# Substitutions in a minibinder against an HTH cro/C1-type domain-containing protein

The target is an HTH cro/C1-type domain-containing protein from Chloroflexia: MTYLRIKELAEEQGLNITTFARKAELSYTTAHNLWHDRTDQLNRRTLDRAATALGVTVSDLFGGKPGVPQESDQGSDEGYTKRSGV

The starting minibinder is: SNLEKAAVAGLSPAAQALARRIIAVIRENMEGEPDENNPEDVYDYVDEAGKKVALAVRDADRALLEEIAEKTGSQILQDVVWQAIEYWERLRKQ

This is the structural model for those sequences.
Amino acid sequence: MTYLRIKELAEEQGLNITTFARKAELSYTTAHNLWHDRTDQLNRRTLDRAATALGVTVSDLFGGKPGVPQESDQGSDEGYTKRSGV
Amino acid sequence: SNLEKAAVAGLSPAAQALARRIIAVIRENMEGEPDENNPEDVYDYVDEAGKKVALAVRDADRALLEEIAEKTGSQILQDVVWQAIEYWERLRKQ
């Protein structure tokens, strides 16, 4: 569950979409899409500009909470029972 | 007219009508076009045009504005409409 932290990081610095766009040297369309996490396709130049503007690394732009694995409370461990993974 | 043709190509009829209204608002309220070699001029133009458009089309359907912003062939219109939507959101949350 990957998401962009652009809005969060920018707001910590008192930026809004408009001032973020100018600081990152991005069009308002691109900044809007980053701010609202509206695009699945991000180019490297865009990510570099956003990270630079926010004073972070590109990896810091991304957040994610791994889903909590459903723990088995049955007391059994089926382990590797199928060959479909090979 | 060339700006108008590029801006409306591929839009639904309702979105074309709204886009023409927006272009008219820009023509009436903005002087010339921004200097694309000067990024600050582009940002200032889009900010001013976006505010004027947001006020002029407060009655418009949000879905049509989003259609225009997503599909228009004009990069400046695309930026202006996204800024208008941003100001619109502020006005609606008051």

Every structure and outcome here is a computed prediction, and none rests on a binding measurement.

1. How does the starting binder respond to Asp47→Met/Trp82→Tyr/Tyr87→Leu? It underperforms badly in silico, so the starting design is kept. Binder Asp47, in helix 3, normally forms a salt bridge with target Arg22 and a hydrogen bond with target Tyr28, neither of which methionine can reproduce. In helix 5, Trp82 rests against the target's Thr29 and His32, while Tyr87 has no lasting contact. The variant cannot be placed reliably on the target, and the damage cannot be assigned to any one substitution.

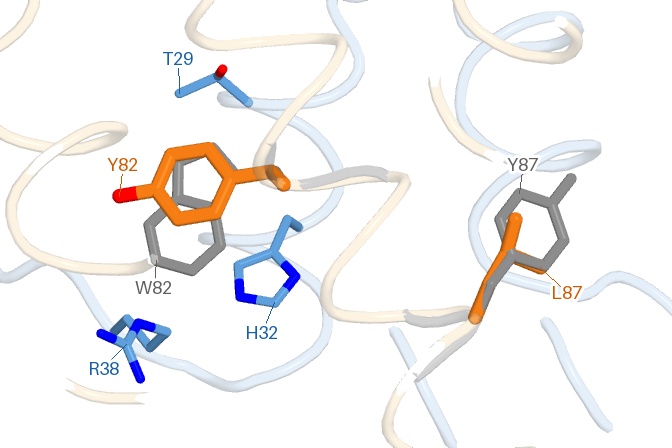
Trp82→Tyr/Tyr87→Leu near target Thr29, His32 and Arg38, with old side chains in gray, new ones in orange and target residues in blue. The close-ups each come from a single predicted structure, whose polar contacts are dashed; the text goes by what most predictions agree on, which may be fewer bonds.

2. What does Gln83→Arg do in binder helix 5? It is expected to enhance affinity greatly, and the variant becomes the best design so far. Like glutamine, arginine hydrogen-bonds to target Thr18 and lies against target Tyr28, so the differences appear elsewhere. Binder Trp82 now also reaches the target's Tyr28 and Arg38, while binder Tyr43 leaves Tyr28 and Asp47 gives up its salt bridge and hydrogen bond. The binder may be settling into a slightly different position that suits helix 5, although the contacts do not fully explain so large a gain.

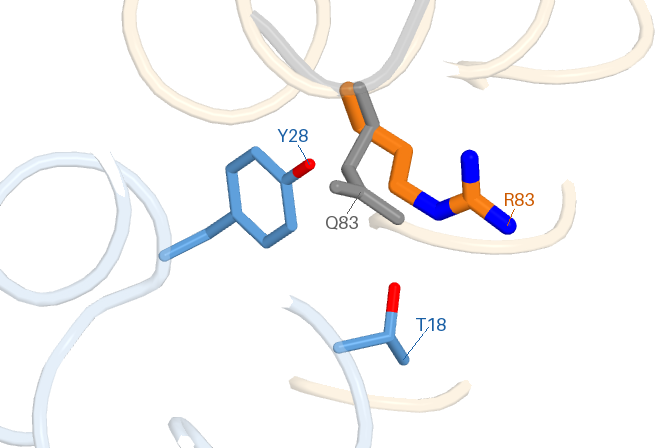
Gln83→Arg with target Thr18 and Tyr28.

3. With Arg83 in place, what follows from Glu86→Asp, further along helix 5? The variant outperforms the best design so far in silico and replaces it. Binder Glu86 only leans on target Ile17. Asp86 keeps that contact, adds packing against target Tyr28 and forms hydrogen bonds with the target's Tyr28, His32 and His36. The charge is the same, so the likely advantage is geometric: a side chain shorter by one methylene puts its carboxylate where these polar rings can reach it.

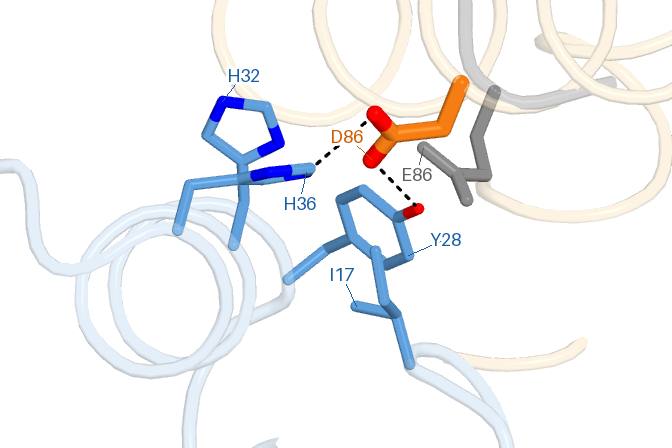
Glu86→Asp among target Ile17, Tyr28, His32 and His36.

4. Does Met30→Val, in a binder loop, make a difference? Predicted affinity is essentially unchanged, and Met30 stays. Neither methionine nor the smaller, branched valine makes a persistent contact with the target, which probably explains why the exchange matters so little.

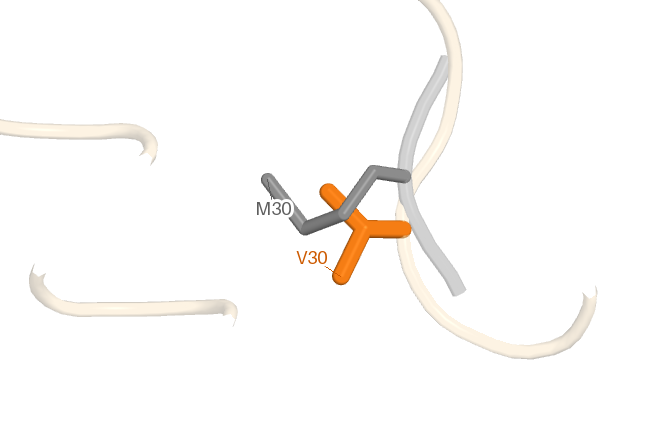
Met30→Val, with no target residue near enough to be drawn.

5. How does Asp86→Phe fare in helix 5? A large loss of affinity is expected, and Asp86 is retained. No dependable bound arrangement emerges for the variant. Phenylalanine might seem a natural partner for the target's Ile17 and Tyr28, but it cannot make aspartate's hydrogen bonds to Tyr28, His32 and His36, and its ring needs much more room. This single substitution suggests that the site favors a compact polar group over hydrophobic bulk.

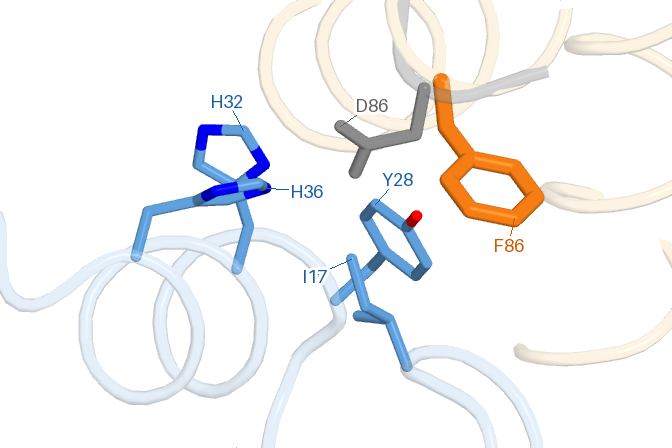
Asp86→Phe beside target Ile17, Tyr28, His32 and His36.

6. What is the effect of Glu40→Arg/Asp44→His/Asp79→Tyr? The combination underperforms severely in silico and is dropped. Binder Glu40 and Asp44, both in helix 3, form salt bridges with target Arg22. The substitutions remove both negative charges and bring in a positive one. In helix 5, Asp79 packs against target Tyr28 and hydrogen-bonds to target Thr29, including its backbone, a close fit that tyrosine may be too large to keep. Any of these changes could explain why the variant finds no convincing position on the target.

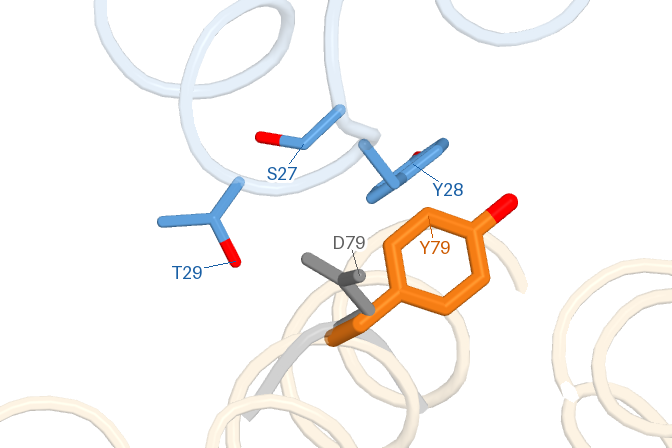
Asp79→Tyr near target Ser27, Tyr28 and Thr29.

7. What comes of Tyr43→Trp/Glu70→Asp/Arg83→His? The variant performs about as well in silico as the best design so far, which stays in place. Binder Tyr43, in helix 3, lies across the target's Ala21, Arg22 and Leu26 and hydrogen-bonds to the backbone of Ala21 and Leu26. Tryptophan keeps the bond to Leu26, loses the one to Ala21 and packs against Ala21, Arg22 and Glu25. Asp70, in helix 4, preserves the salt bridge to target Arg38, and His83 preserves the contacts with Thr18 and Tyr28. Each replacement seems to do much the same job, though small gains and losses could be cancelling.

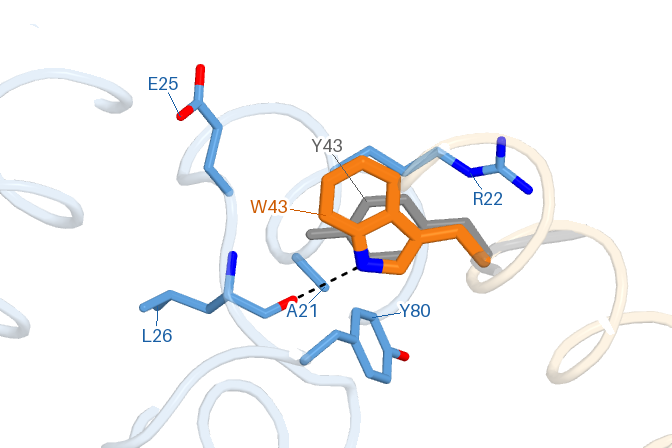
Tyr43→Trp with target Ala21, Arg22, Glu25 and Leu26.

8. Where does Glu70→Gly/Trp82→Tyr/Asp86→Glu lead? It is expected to reduce affinity sharply and is not carried forward. The bound arrangement becomes uncertain, so only the earlier contacts offer clues. Glycine removes the charge that pairs with target Arg38 and may loosen helix 4. Tyrosine offers less surface than the tryptophan spanning the target's Tyr28, Thr29, His32 and Arg38. Glu86 reverses the gain of step 3, so it probably contributes, but the shares cannot be separated.

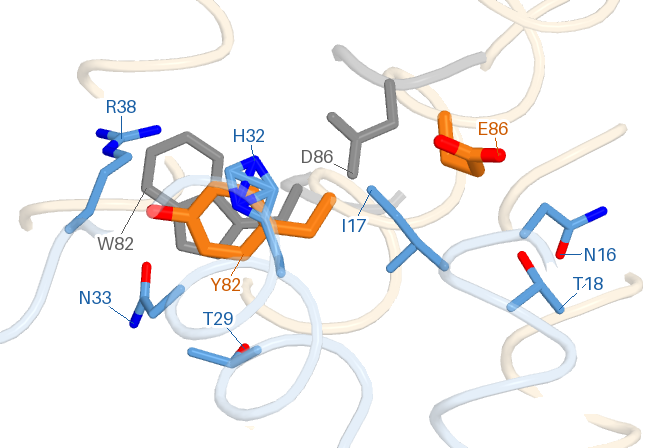
Trp82→Tyr/Asp86→Glu near target residues including Ile17, Thr29, His32 and Arg38.

9. How does Asp47→His/Glu70→Tyr/Arg90→His compare with the best design so far? Little change in affinity is predicted, and none of these substitutions is adopted. Binder Asp47 by now only grazes target Thr18, and histidine sits more firmly against it. Tyr70 loses the salt bridge and just brushes target Arg38, which also slips away from binder Trp82. In helix 5, His90 gives up arginine's faint contact with the target's Asn16 and Trp35. The salt bridge to Arg38 therefore looks dispensable, unless His47 is making up for it.

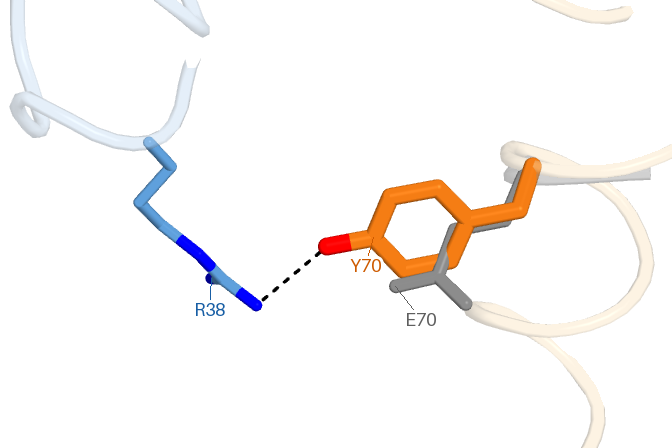
Glu70→Tyr beside target Arg38.

10. What happens with Tyr43→Leu/Glu70→Phe/Arg83→Thr? In silico it underperforms by a wide margin, leaving the best design so far unchanged. No trustworthy complex is obtained. Leucine cannot make the hydrogen bonds from binder Tyr43 to the target backbone, and threonine may be too short to reach both Thr18 and Tyr28 from position 83. Phe70 loses the salt bridge to Arg38, but so does Tyr70 in step 9 with little overall effect. Suspicion thus falls more on positions 43 and 83, although neither is isolated here.

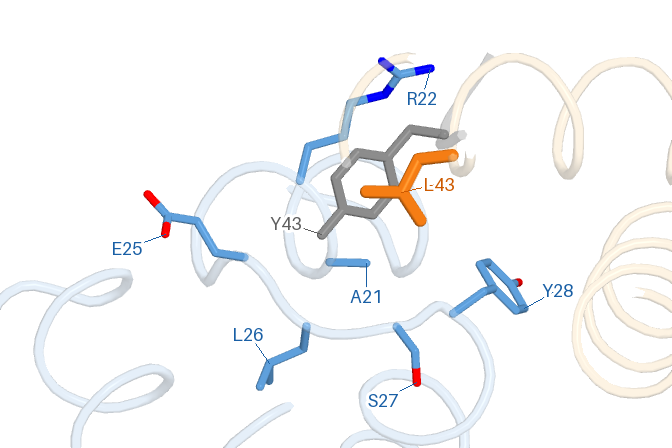
Tyr43→Leu near target Ala21, Arg22, Leu26 and Tyr28.

11. What is the result of Asp44→His/Trp82→Tyr/Asp86→His? Affinity is expected to be greatly reduced, and the variant is set aside. Its placement on the target is unresolved. His44 removes a negative charge facing target Arg22, Tyr82 shrinks the ring lying over Thr29 and His32, and His86 puts a ring where a small carboxylate bonds to Tyr28, His32 and His36. The result agrees with step 5 in suggesting that position 86 has little room, but the other substitutions could equally be responsible.

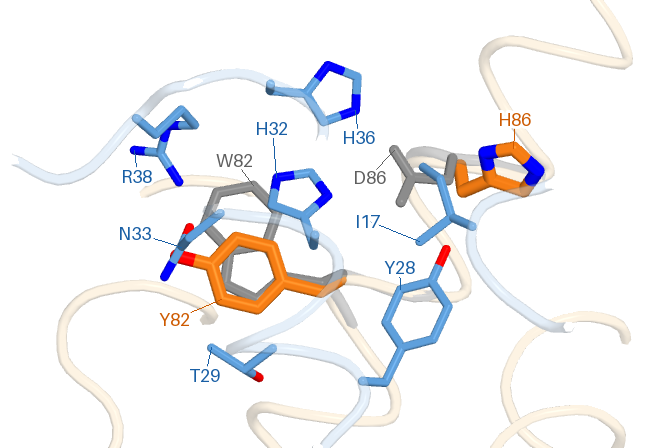
Trp82→Tyr/Asp86→His near target residues including Tyr28, Thr29, His32 and His36.

12. What does Glu70→Asp do on its own in helix 4? It leaves predicted affinity about where it is, so Glu70 remains. Either acid forms the salt bridge with target Arg38, whose long, flexible side chain can presumably adjust to the difference in reach. The same shortening matters at position 86 in step 3, so a conservative substitution has to be judged by its surroundings.

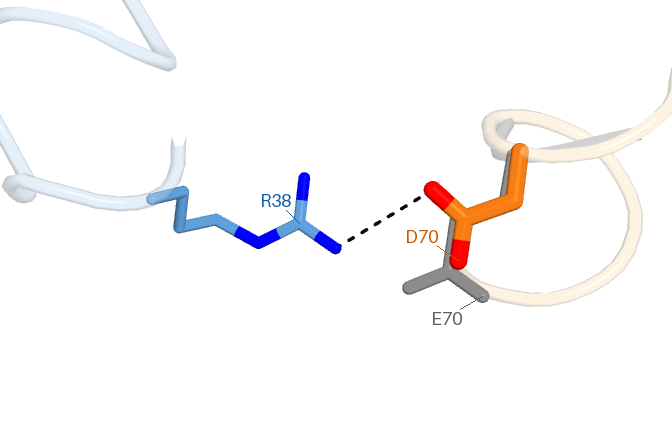
Glu70→Asp with target Arg38.

13. How does the binder take Tyr43→Asp in helix 3? This variant underperforms heavily in silico, and Tyr43 is kept. An acid near target Arg22 might look attractive, but Asp43 merely touches that residue without forming a salt bridge. The packing against the target's Ala21 and Leu26 disappears, along with the hydrogen bonds to their backbone, and binder Glu40 loses its own salt bridge to Arg22. Taken with the tolerated tryptophan of step 7, this points to a need for a large ring that can also donate a hydrogen bond.

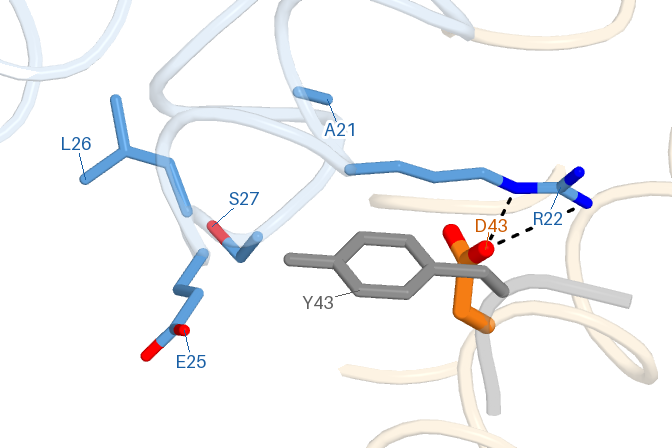
Tyr43→Asp near target Ala21, Arg22, Glu25 and Leu26.

14. What follows from Lys5→Phe/Gln75→Ile/Trp82→Tyr? The set is expected to reduce affinity substantially and is discarded. Binder positions 5, in helix 1, and 75, in helix 5, have no stable contact with the target before or after. Tyr82 still meets the target's Thr29 and His32 but no longer reaches Tyr28 or Arg38, and nearby binder Asp86 loses its hydrogen bonds to His32 and His36. Tyr82 is the likeliest cause, since every variant carrying it fares badly. It is never tested alone, however, and the other substitutions could affect the binder's fold.

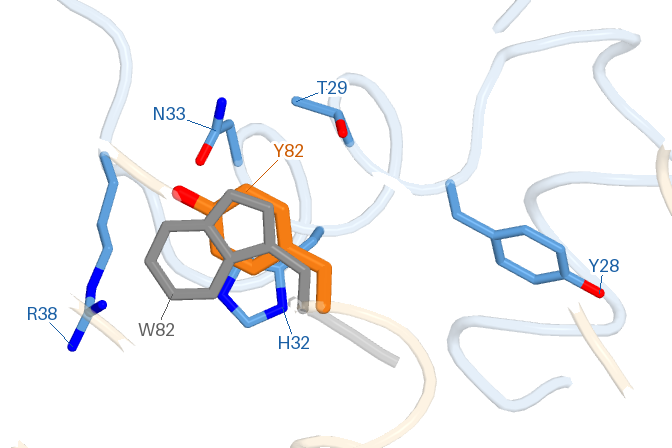
Trp82→Tyr with target Tyr28, Thr29, His32 and Arg38.

15. What does Asp44→Asn/Glu48→Lys/Arg90→Glu bring? It outperforms in silico and takes over as the best design so far. Binder Asn44 exchanges the salt bridge to target Arg22 for a hydrogen bond. Position 48, in helix 3, has no regular contact with either side chain, and Glu90 loses arginine's slight contact with the target's Asn16 and Trp35. Binder Lys93 also comes close to target Lys7, a pairing of like charges that would normally be unfavorable. These contacts do not explain the gain, and no single substitution can take the credit.

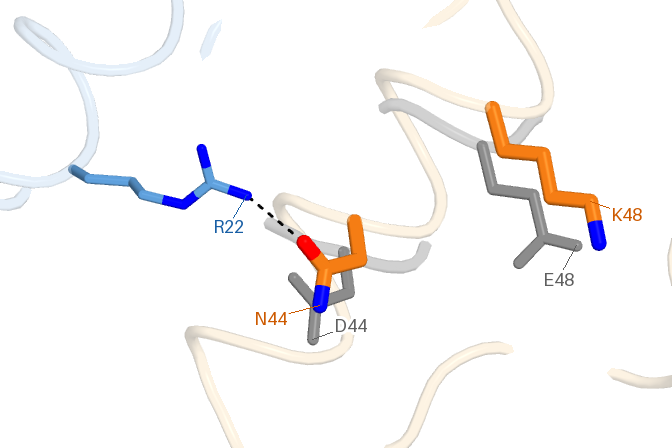
Asp44→Asn/Glu48→Lys with target Arg22.

16. What is the consequence of Val46→Ala in helix 3? A steep fall in affinity is expected, so Val46 stays. Valine packs against target Tyr28, whereas alanine makes no sustained contact with the target. Removing two methyl groups probably leaves a gap beside a ring that binder Asp79, Trp82, Arg83 and Asp86 also touch. Even a small hydrophobic contact can apparently matter a great deal at the center of an interface.

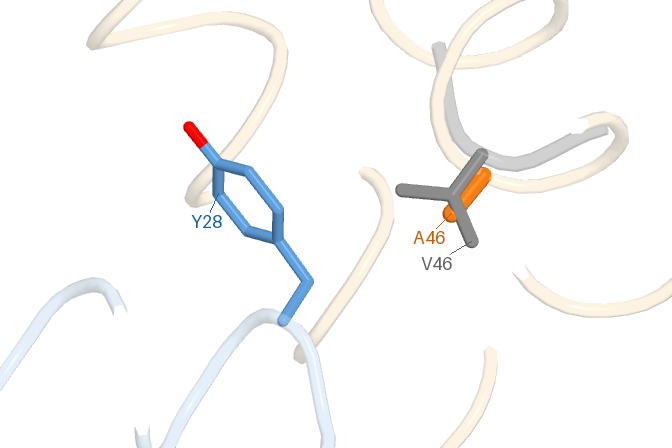
Val46→Ala beside target Tyr28.

The best design overall carries Asp44→Asn/Glu48→Lys/Gln83→Arg/Glu86→Asp/Arg90→Glu, from steps 2, 3 and 15. It far outperforms the starting design in silico, and its interface is predicted with confidence. Its sequence is: SNLEKAAVAGLSPAAQALARRIIAVIRENMEGEPDENNPEDVYNYVDKAGKKVALAVRDADRALLEEIAEKTGSQILQDVVWRAIDYWEELRKQ

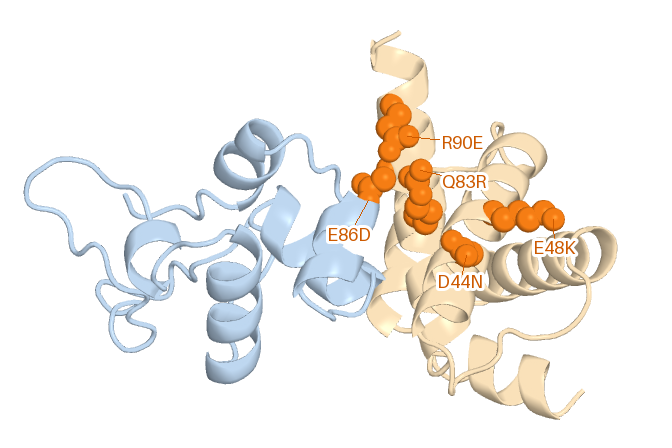
The whole final complex, with the target in pale blue, the binder in pale orange and the side chains that differ from the start as orange spheres.

The predictions favor a binder that surrounds target Tyr28 from helices 3 and 5. That means valine's hydrophobic bulk at position 46, a broad tryptophan at 82 and a short aspartate at 86 that also bonds to target His32 and His36. Arginine is preferred to glutamine at 83, with histidine tolerated in one combination. Binder Gln78 and Asp79 engage target Thr29 throughout the comparison of starting and final designs, though neither is tested alone.

Around the target's Ala21, Arg22 and Leu26, the predictions favor a large aromatic hydrogen-bond donor at binder position 43. Target Arg22 is met by an acid at 40 and by aspartate or asparagine at 44. Position 70, facing target Arg38, is more forgiving, as is the loop at 30. The changes to avoid are a small side chain at 43 or 46, a longer or bulkier one at 86, and probably tyrosine at 82 or the loss of both acids beside Arg22.